Designing a minibinder against a Listeria DUF5072 family protein

Target, a DUF5072 family protein from Listeria: MLERLSFTYIVQETVVRIEEQTDYPCLDFLPLRGEGAYFALETDEQEDVDSKTAWKTAYRYFIHAYAPTKAVLYAMIEQAEVSLRTKIALPPGYDIERQAGAGKQKMEMLAEDQFHAKIGFETVILHGDKMNF

Starting minibinder: SRERRLRKAGNWLDFFEKQYDDFLNNEEYRERIGRMLKRRGALVADALEEAGPEAPALFERVLRGEPKADFEKLLRYSRRLEALYDAVRRAQ

All structures and effects on binding described here are computed predictions, not measurements.

Problem: The first step introduces F15Q/R40T. What happens to binding?

Solution: Predicted binding decreases, and the starting sequence remains the working design. In the binder's first helix, Phe15 lies against the target's Pro25, Leu27 and Tyr38, while Arg40, in the second helix, forms a salt bridge with the target's Glu19. The variant cannot be placed reliably. Polar glutamine probably suits that hydrophobic patch poorly, though the two edits cannot be separated.

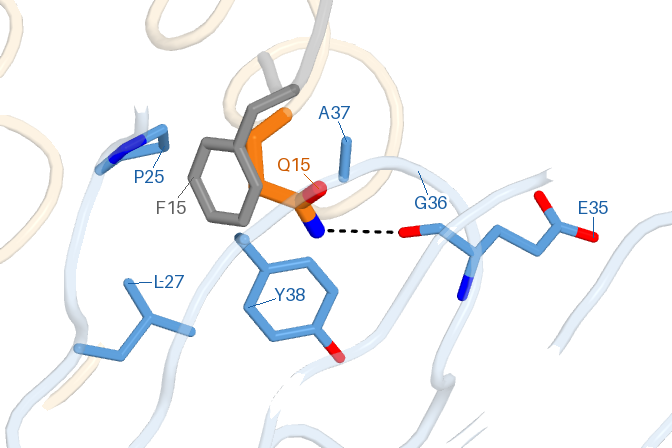
F15Q near the target's Pro25, Leu27 and Tyr38, with the old side chain in gray, the new one in orange and target residues in blue. These views use one predicted model apiece and draw its polar contacts as dashes; the text goes by what most predictions agree on, which may be fewer bonds.

Problem: After F15E/R40F, does the binder hold the target more or less avidly?

Solution: Much less avidly, the prediction suggests, with no dependable binding position. Glutamate brings a charge to the nonpolar surface that the binder's Phe15 covers, where shedding water would be costly. Phenylalanine at binder position 40 also cannot pair with the target's Glu19.

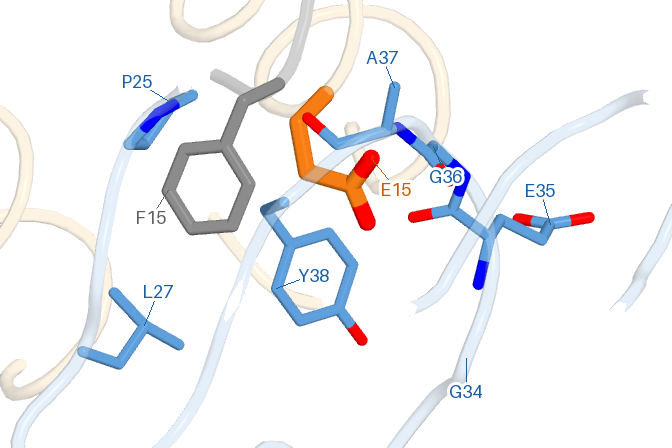
F15E laid onto the earlier design's pose, near the target's Pro25, Leu27 and Tyr38.

Problem: Is D14E/F15K/D22E harmful or helpful?

Solution: Very harmful to predicted binding, leaving the complex uncertain. The binder's Asp14 only grazes the target's Gly36, and its Asp22 meets the target's Leu32 and pairs with Arg33. Both edits there keep the negative charge, so the likelier cause is a charged lysine replacing the binder's Phe15 ring.

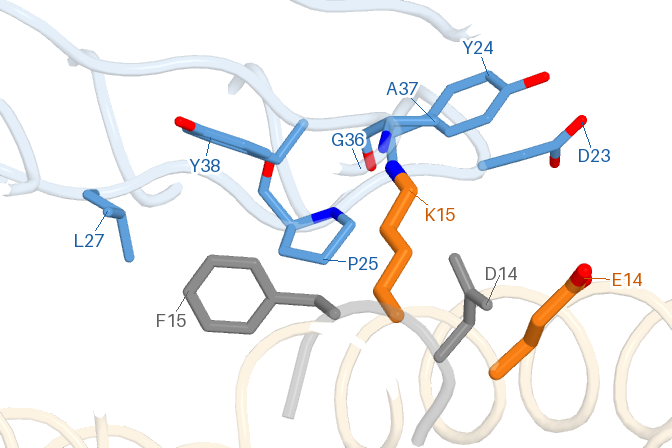
F15K and D14E laid onto the earlier design's pose, near the target's Pro25, Leu27, Gly36 and Tyr38.

Problem: Suppose K8S is introduced. What happens to binding?

Solution: Predicted binding stays about level, and the edit is not kept. The binder's Lys8, in the first helix, hydrogen bonds to the backbone of the target's Glu20 and rests against Asp23. The shorter serine merely brushes Asp23, which suggests that the lysine's contacts contribute little in this design.

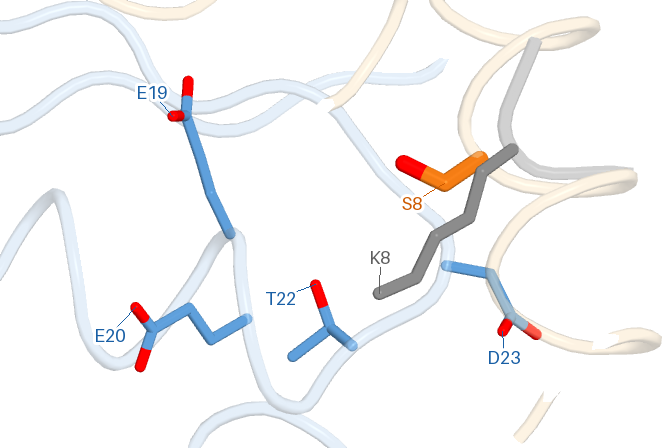
K8S near the target's Glu19, Glu20, Thr22 and Asp23.

Problem: Does N11K/D22S/Y29P make the binder more or less avid?

Solution: Far less avid in the model, which finds no convincing complex. The binder's Asn11 hydrogen bonds to the backbone of the target's Asp23 and touches Tyr24, a fit that lysine may be too long to copy. Serine gives up the salt bridge to the target's Arg33. Proline removes a ring lying against the target's Phe29 and could disturb the binder's second helix.

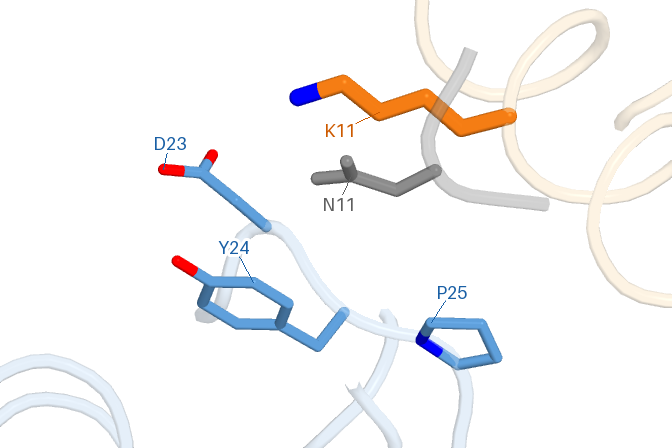
N11K near the target's Asp23, Tyr24 and Pro25.

Problem: Does Q19D/R40Y help or hurt?

Solution: It is predicted to hurt, and the binder's placement becomes unclear. The binder's Gln19 hydrogen bonds to the backbone of the target's Arg33 and Glu35. Aspartate is shorter, cannot donate such bonds from its side chain, and may be repelled by Glu35. Tyrosine meanwhile drops the salt bridge to the target's Glu19, so either edit may contribute.

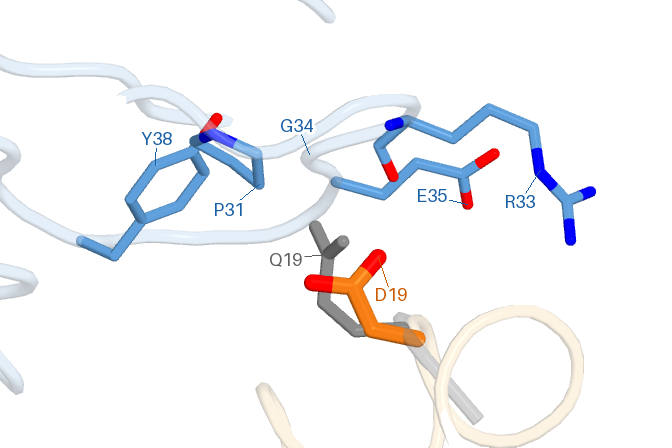
Q19D near the target's Pro31, Arg33, Glu35 and Tyr38.

Problem: What happens to binding with K8W/F15Y/R32I?

Solution: Predicted binding falls sharply, with no trustworthy arrangement of the two chains. Tryptophan puts bulk where the binder's Lys8 meets the target's Glu20 and Asp23, and isoleucine shortens the reach of the binder's Arg32 toward the target's Phe29. Tyrosine keeps the ring at binder position 15 but adds a hydroxyl that the hydrophobic patch may not accommodate. No one edit can be blamed.

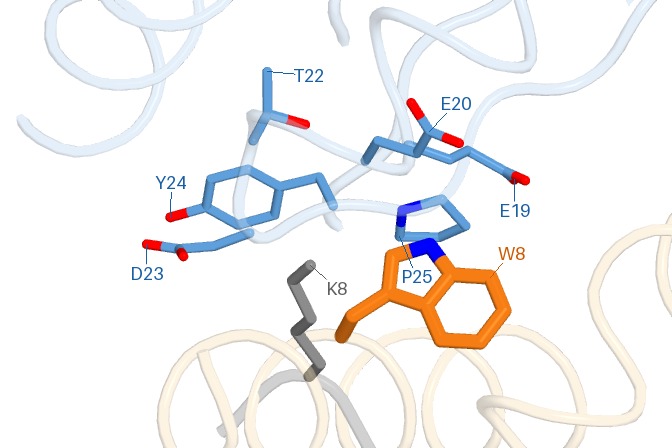
K8W near the target's Glu19, Glu20, Thr22 and Asp23.

Problem: After F15I/K18Q, is binding more or less avid?

Solution: Much less avid, by prediction, and no reliable pose emerges. Isoleucine is hydrophobic, but its branched shape may not span the target's Pro25, Leu27 and Tyr38 as a flat ring does. Glutamine also removes the charge of the binder's Lys18 beside the target's Glu35 and Gly36.

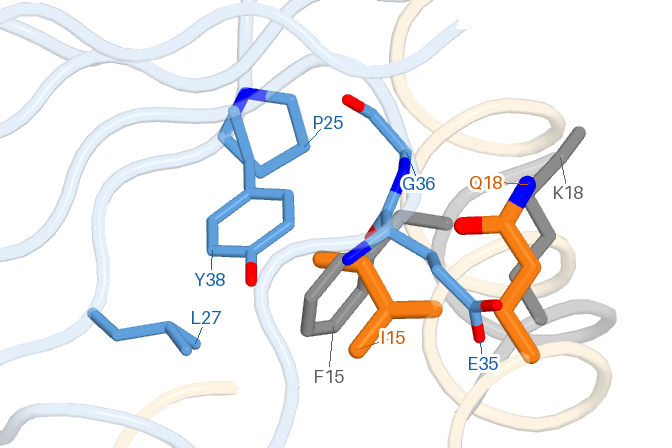
F15I and K18Q near the target's Pro25, Leu27, Glu35, Gly36 and Tyr38.

Problem: Is W12Y harmful or helpful?

Solution: Very helpful to predicted binding, and the variant becomes the working design. In the binder's first helix, Trp12 lies against the target's Glu19 and Pro25, whereas Tyr12 sits against Tyr24 and Pro25. The binder's Lys8 gains a hydrogen bond to the backbone of the target's Thr22, and its Tyr29 reaches the target's Leu32. The smaller ring probably lets the helix settle more closely against this loop.

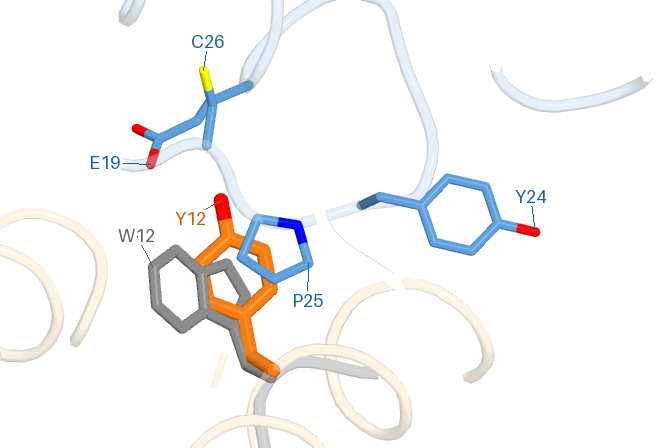
W12Y near the target's Glu19, Tyr24, Pro25 and Cys26.

Problem: The next step introduces R40M/E72D. What happens to binding?

Solution: Predicted binding increases, and both edits join the working design. The binder's Met40 only skims the target's Glu19, giving up the salt bridge, and position 72 in the fourth helix has no lasting target contact before or after. The binder also loses packing from Arg7 to the target's Asp23, and from Asp22 and Tyr29 to the target's Leu32. These contacts do not explain the gain, but the Arg40 salt bridge appears dispensable.

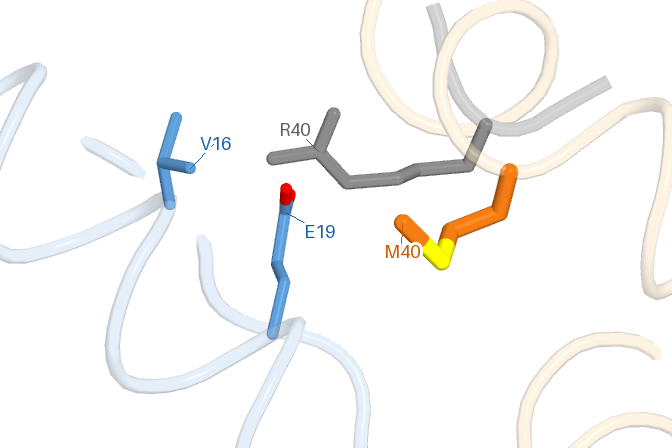
R40M near the target's Val16 and Glu19.

Problem: With Y20R/D22P/E49R, does the binder bind more or less avidly?

Solution: More avidly, the model suggests, and all three edits are carried forward. The binder's Pro22 trades a salt bridge with the target's Arg33 for packing against Leu32 and Arg33. The binder's Phe15 now reaches the target's Pro31, and its Gln19 gains packing and backbone hydrogen bonding with the target's Arg33, while its Tyr29 leaves the target's Phe29. Proline's compact ring may fit this loop well, but binder positions 20 and 49, though not in regular contact, could matter too.

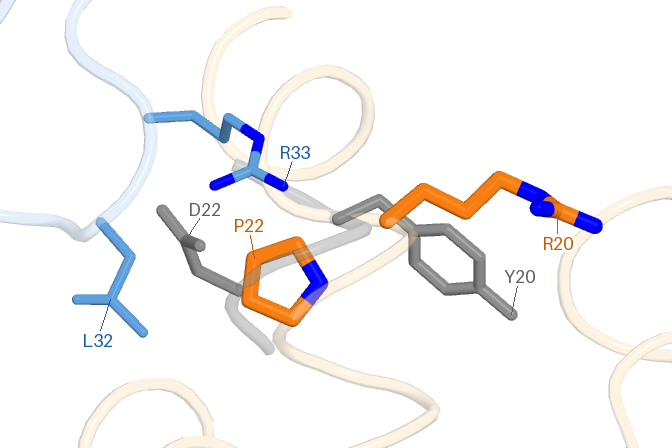
D22P and Y20R, with the target's Leu32 and Arg33.

Problem: Does K18A/I33V/L75F help or hurt?

Solution: Neither, apparently: predicted binding is about the same, and the working design stands. Where the binder's Lys18 lies along the target's Glu35 and Gly36, alanine makes only glancing contact with Arg33 and Glu35. The binder's Val33 meets the target's Phe29 as isoleucine does, and position 75 stays off the interface. The lysine seems unnecessary in this combination.

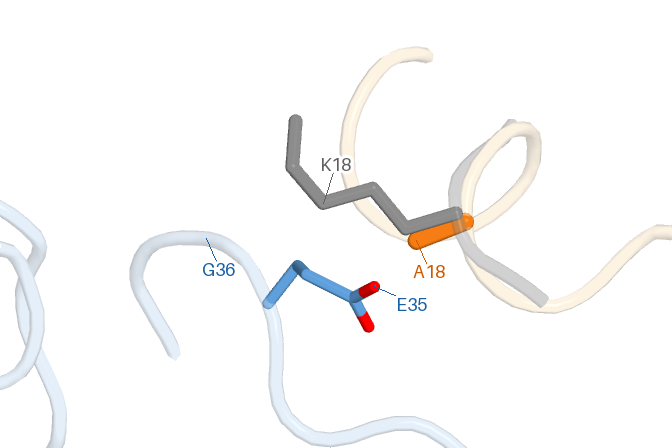
K18A near the target's Glu35 and Gly36.

Problem: Suppose N11K/F15K/Q19W is introduced. What happens to binding?

Solution: Predicted binding drops steeply, and the binder has no assured position. Lysines replace both the amide that bonds to the backbone of the target's Asp23 and the ring that covers its Pro25, Leu27, Pro31 and Tyr38. Tryptophan may be too bulky to copy the bond from the binder's Gln19 to the target's Arg33 backbone. Any of these could unseat the first helix.

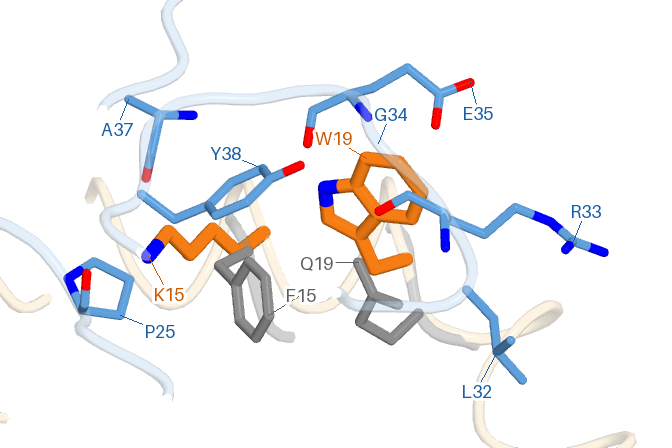
F15K and Q19W laid onto the earlier design's pose, near the target's Pro25, Arg33, Glu35 and Tyr38.

Problem: After R4Q/N11D/M40H, is the binder more or less avid?

Solution: Far less avid in the prediction, with the complex left in doubt. The binder's Arg4 and Met40 make only faint contact with the target's Asp23 and Glu19, respectively, so suspicion falls on N11D. Aspartate matches asparagine in size but lacks its hydrogen bond donor and brings negative charge toward the target's Asp23.

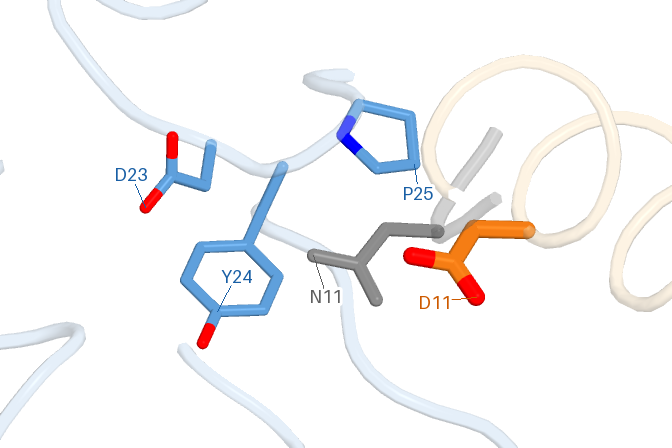
N11D near the target's Asp23, Tyr24 and Pro25.

Problem: Is K73A harmful or helpful?

Solution: Neither, as computed binding hardly moves, and the edit is set aside. Binder position 73 lies in the fourth helix, where neither lysine nor alanine keeps contact with the target, so there is probably little to gain or lose.

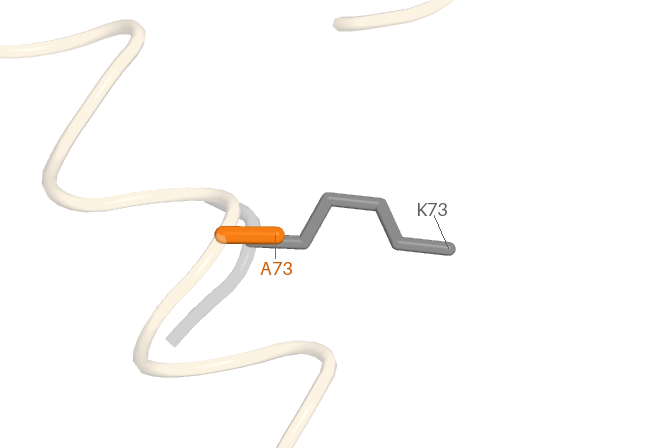
K73A, with no target residue close enough to be drawn.

Problem: What does R7Q/N11R/K18L do to binding?

Solution: Predicted binding decreases greatly, and no credible pose is found. Glutamine removes the salt bridge from the binder's Arg7 to the target's Asp23, while arginine may overfill the place of the binder's Asn11 beside the target's Asp23 and Tyr24. Leucine puts a nonpolar group next to the target's Glu35. As alanine is tolerated there, lost charge at binder position 18 seems an insufficient explanation.

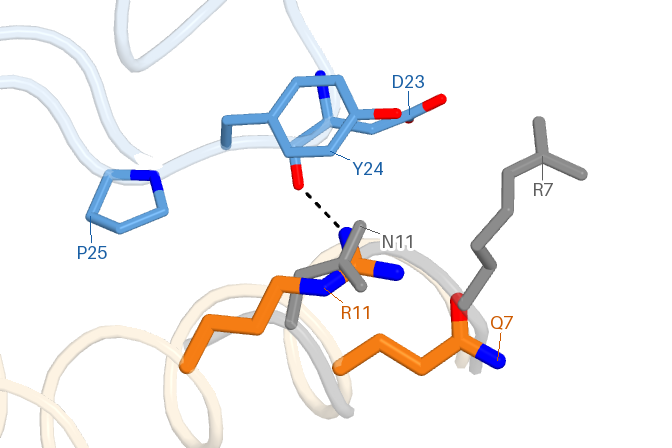
N11R and R7Q near the target's Asp23, Tyr24 and Pro25.

Problem: Does A51V/K68E make binding more or less avid?

Solution: Less avid, according to the model, so neither edit is kept. Binder positions 51 and 68, in the second and fourth helices, make no consistent target contact. Yet the binder's Phe15, Gln19 and Pro22 lose packing with the target's Pro31, Arg33 and Leu32, respectively, although its Tyr29 regains the target's Phe29. A shift among the binder's helices may carry the effect to the interface.

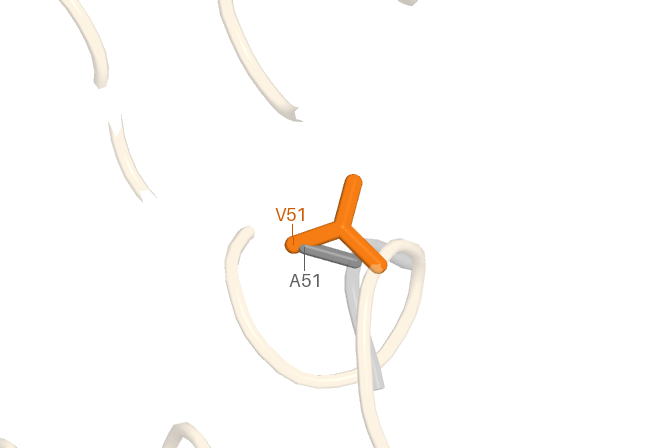
A51V, with no target residue close enough to be drawn.

Problem: Does N11D/K18F/R32N help or hurt?

Solution: It hurts predicted binding badly, leaving no clear way for the chains to meet. Aspartate again removes the donor that bonds to the backbone of the target's Asp23, a plausible cause. Phenylalanine may also crowd the target's Glu35 and Gly36, and asparagine at binder position 32 may fall short of the target's Phe29.

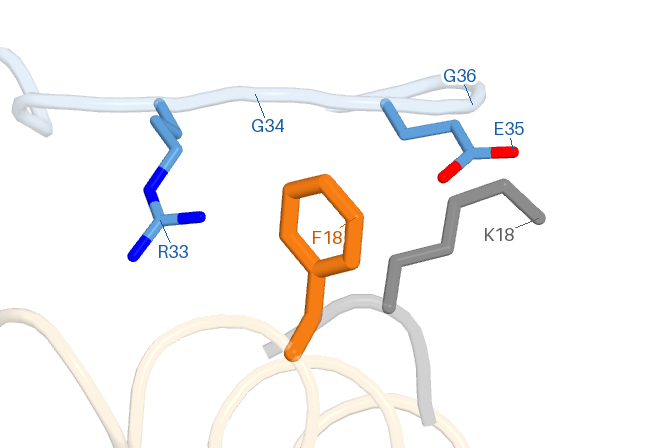
K18F near the target's Arg33, Gly34, Glu35 and Gly36.

The best design overall carries W12Y/Y20R/D22P/R40M/E49R/E72D. It has a confidently modelled interface and is predicted to bind far better than the starting sequence.

Final minibinder: SRERRLRKAGNYLDFFEKQRDPFLNNEEYRERIGRMLKRMGALVADALREAGPEAPALFERVLRGEPKADFDKLLRYSRRLEALYDAVRRAQ

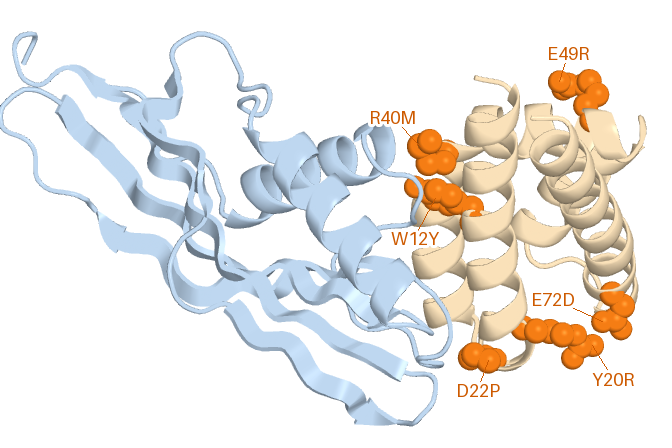
The whole final complex, with the target in pale blue, the binder in pale orange and the side chains that differ from the start as orange spheres.

Against this target, the predictions favor a first helix fitted closely to the loop running from Thr22 to Gly36. Binder position 12 prefers tyrosine to tryptophan, the only gain traced to a single edit. In the final model it touches the target's Tyr24 and Pro25 and hydrogen bonds to the Tyr24 backbone. Phenylalanine at binder position 15 covers the target's Pro25, Leu27, Pro31 and Tyr38, and the neutral amides of the binder's Asn11 and Gln19 bond to the target's backbone at Asp23 and Arg33. Every variant replacing one of these three fares worse, although always in company with other edits.

Around that core, the favored binder sets Pro22 and Tyr29 against the target's Leu32, and Arg32 and Ile33 against the target's Phe29. Its Arg7 and Arg39 pair with the target's Asp23 and Glu19. Binder positions 8 and 18 tolerate small side chains, and the original salt bridges from positions 22 and 40 can be given up. The predictions argue against charge at binder positions 11 and 15, against trading away the Phe15 ring or the Gln19 amide, and against assuming that edits away from the interface are harmless.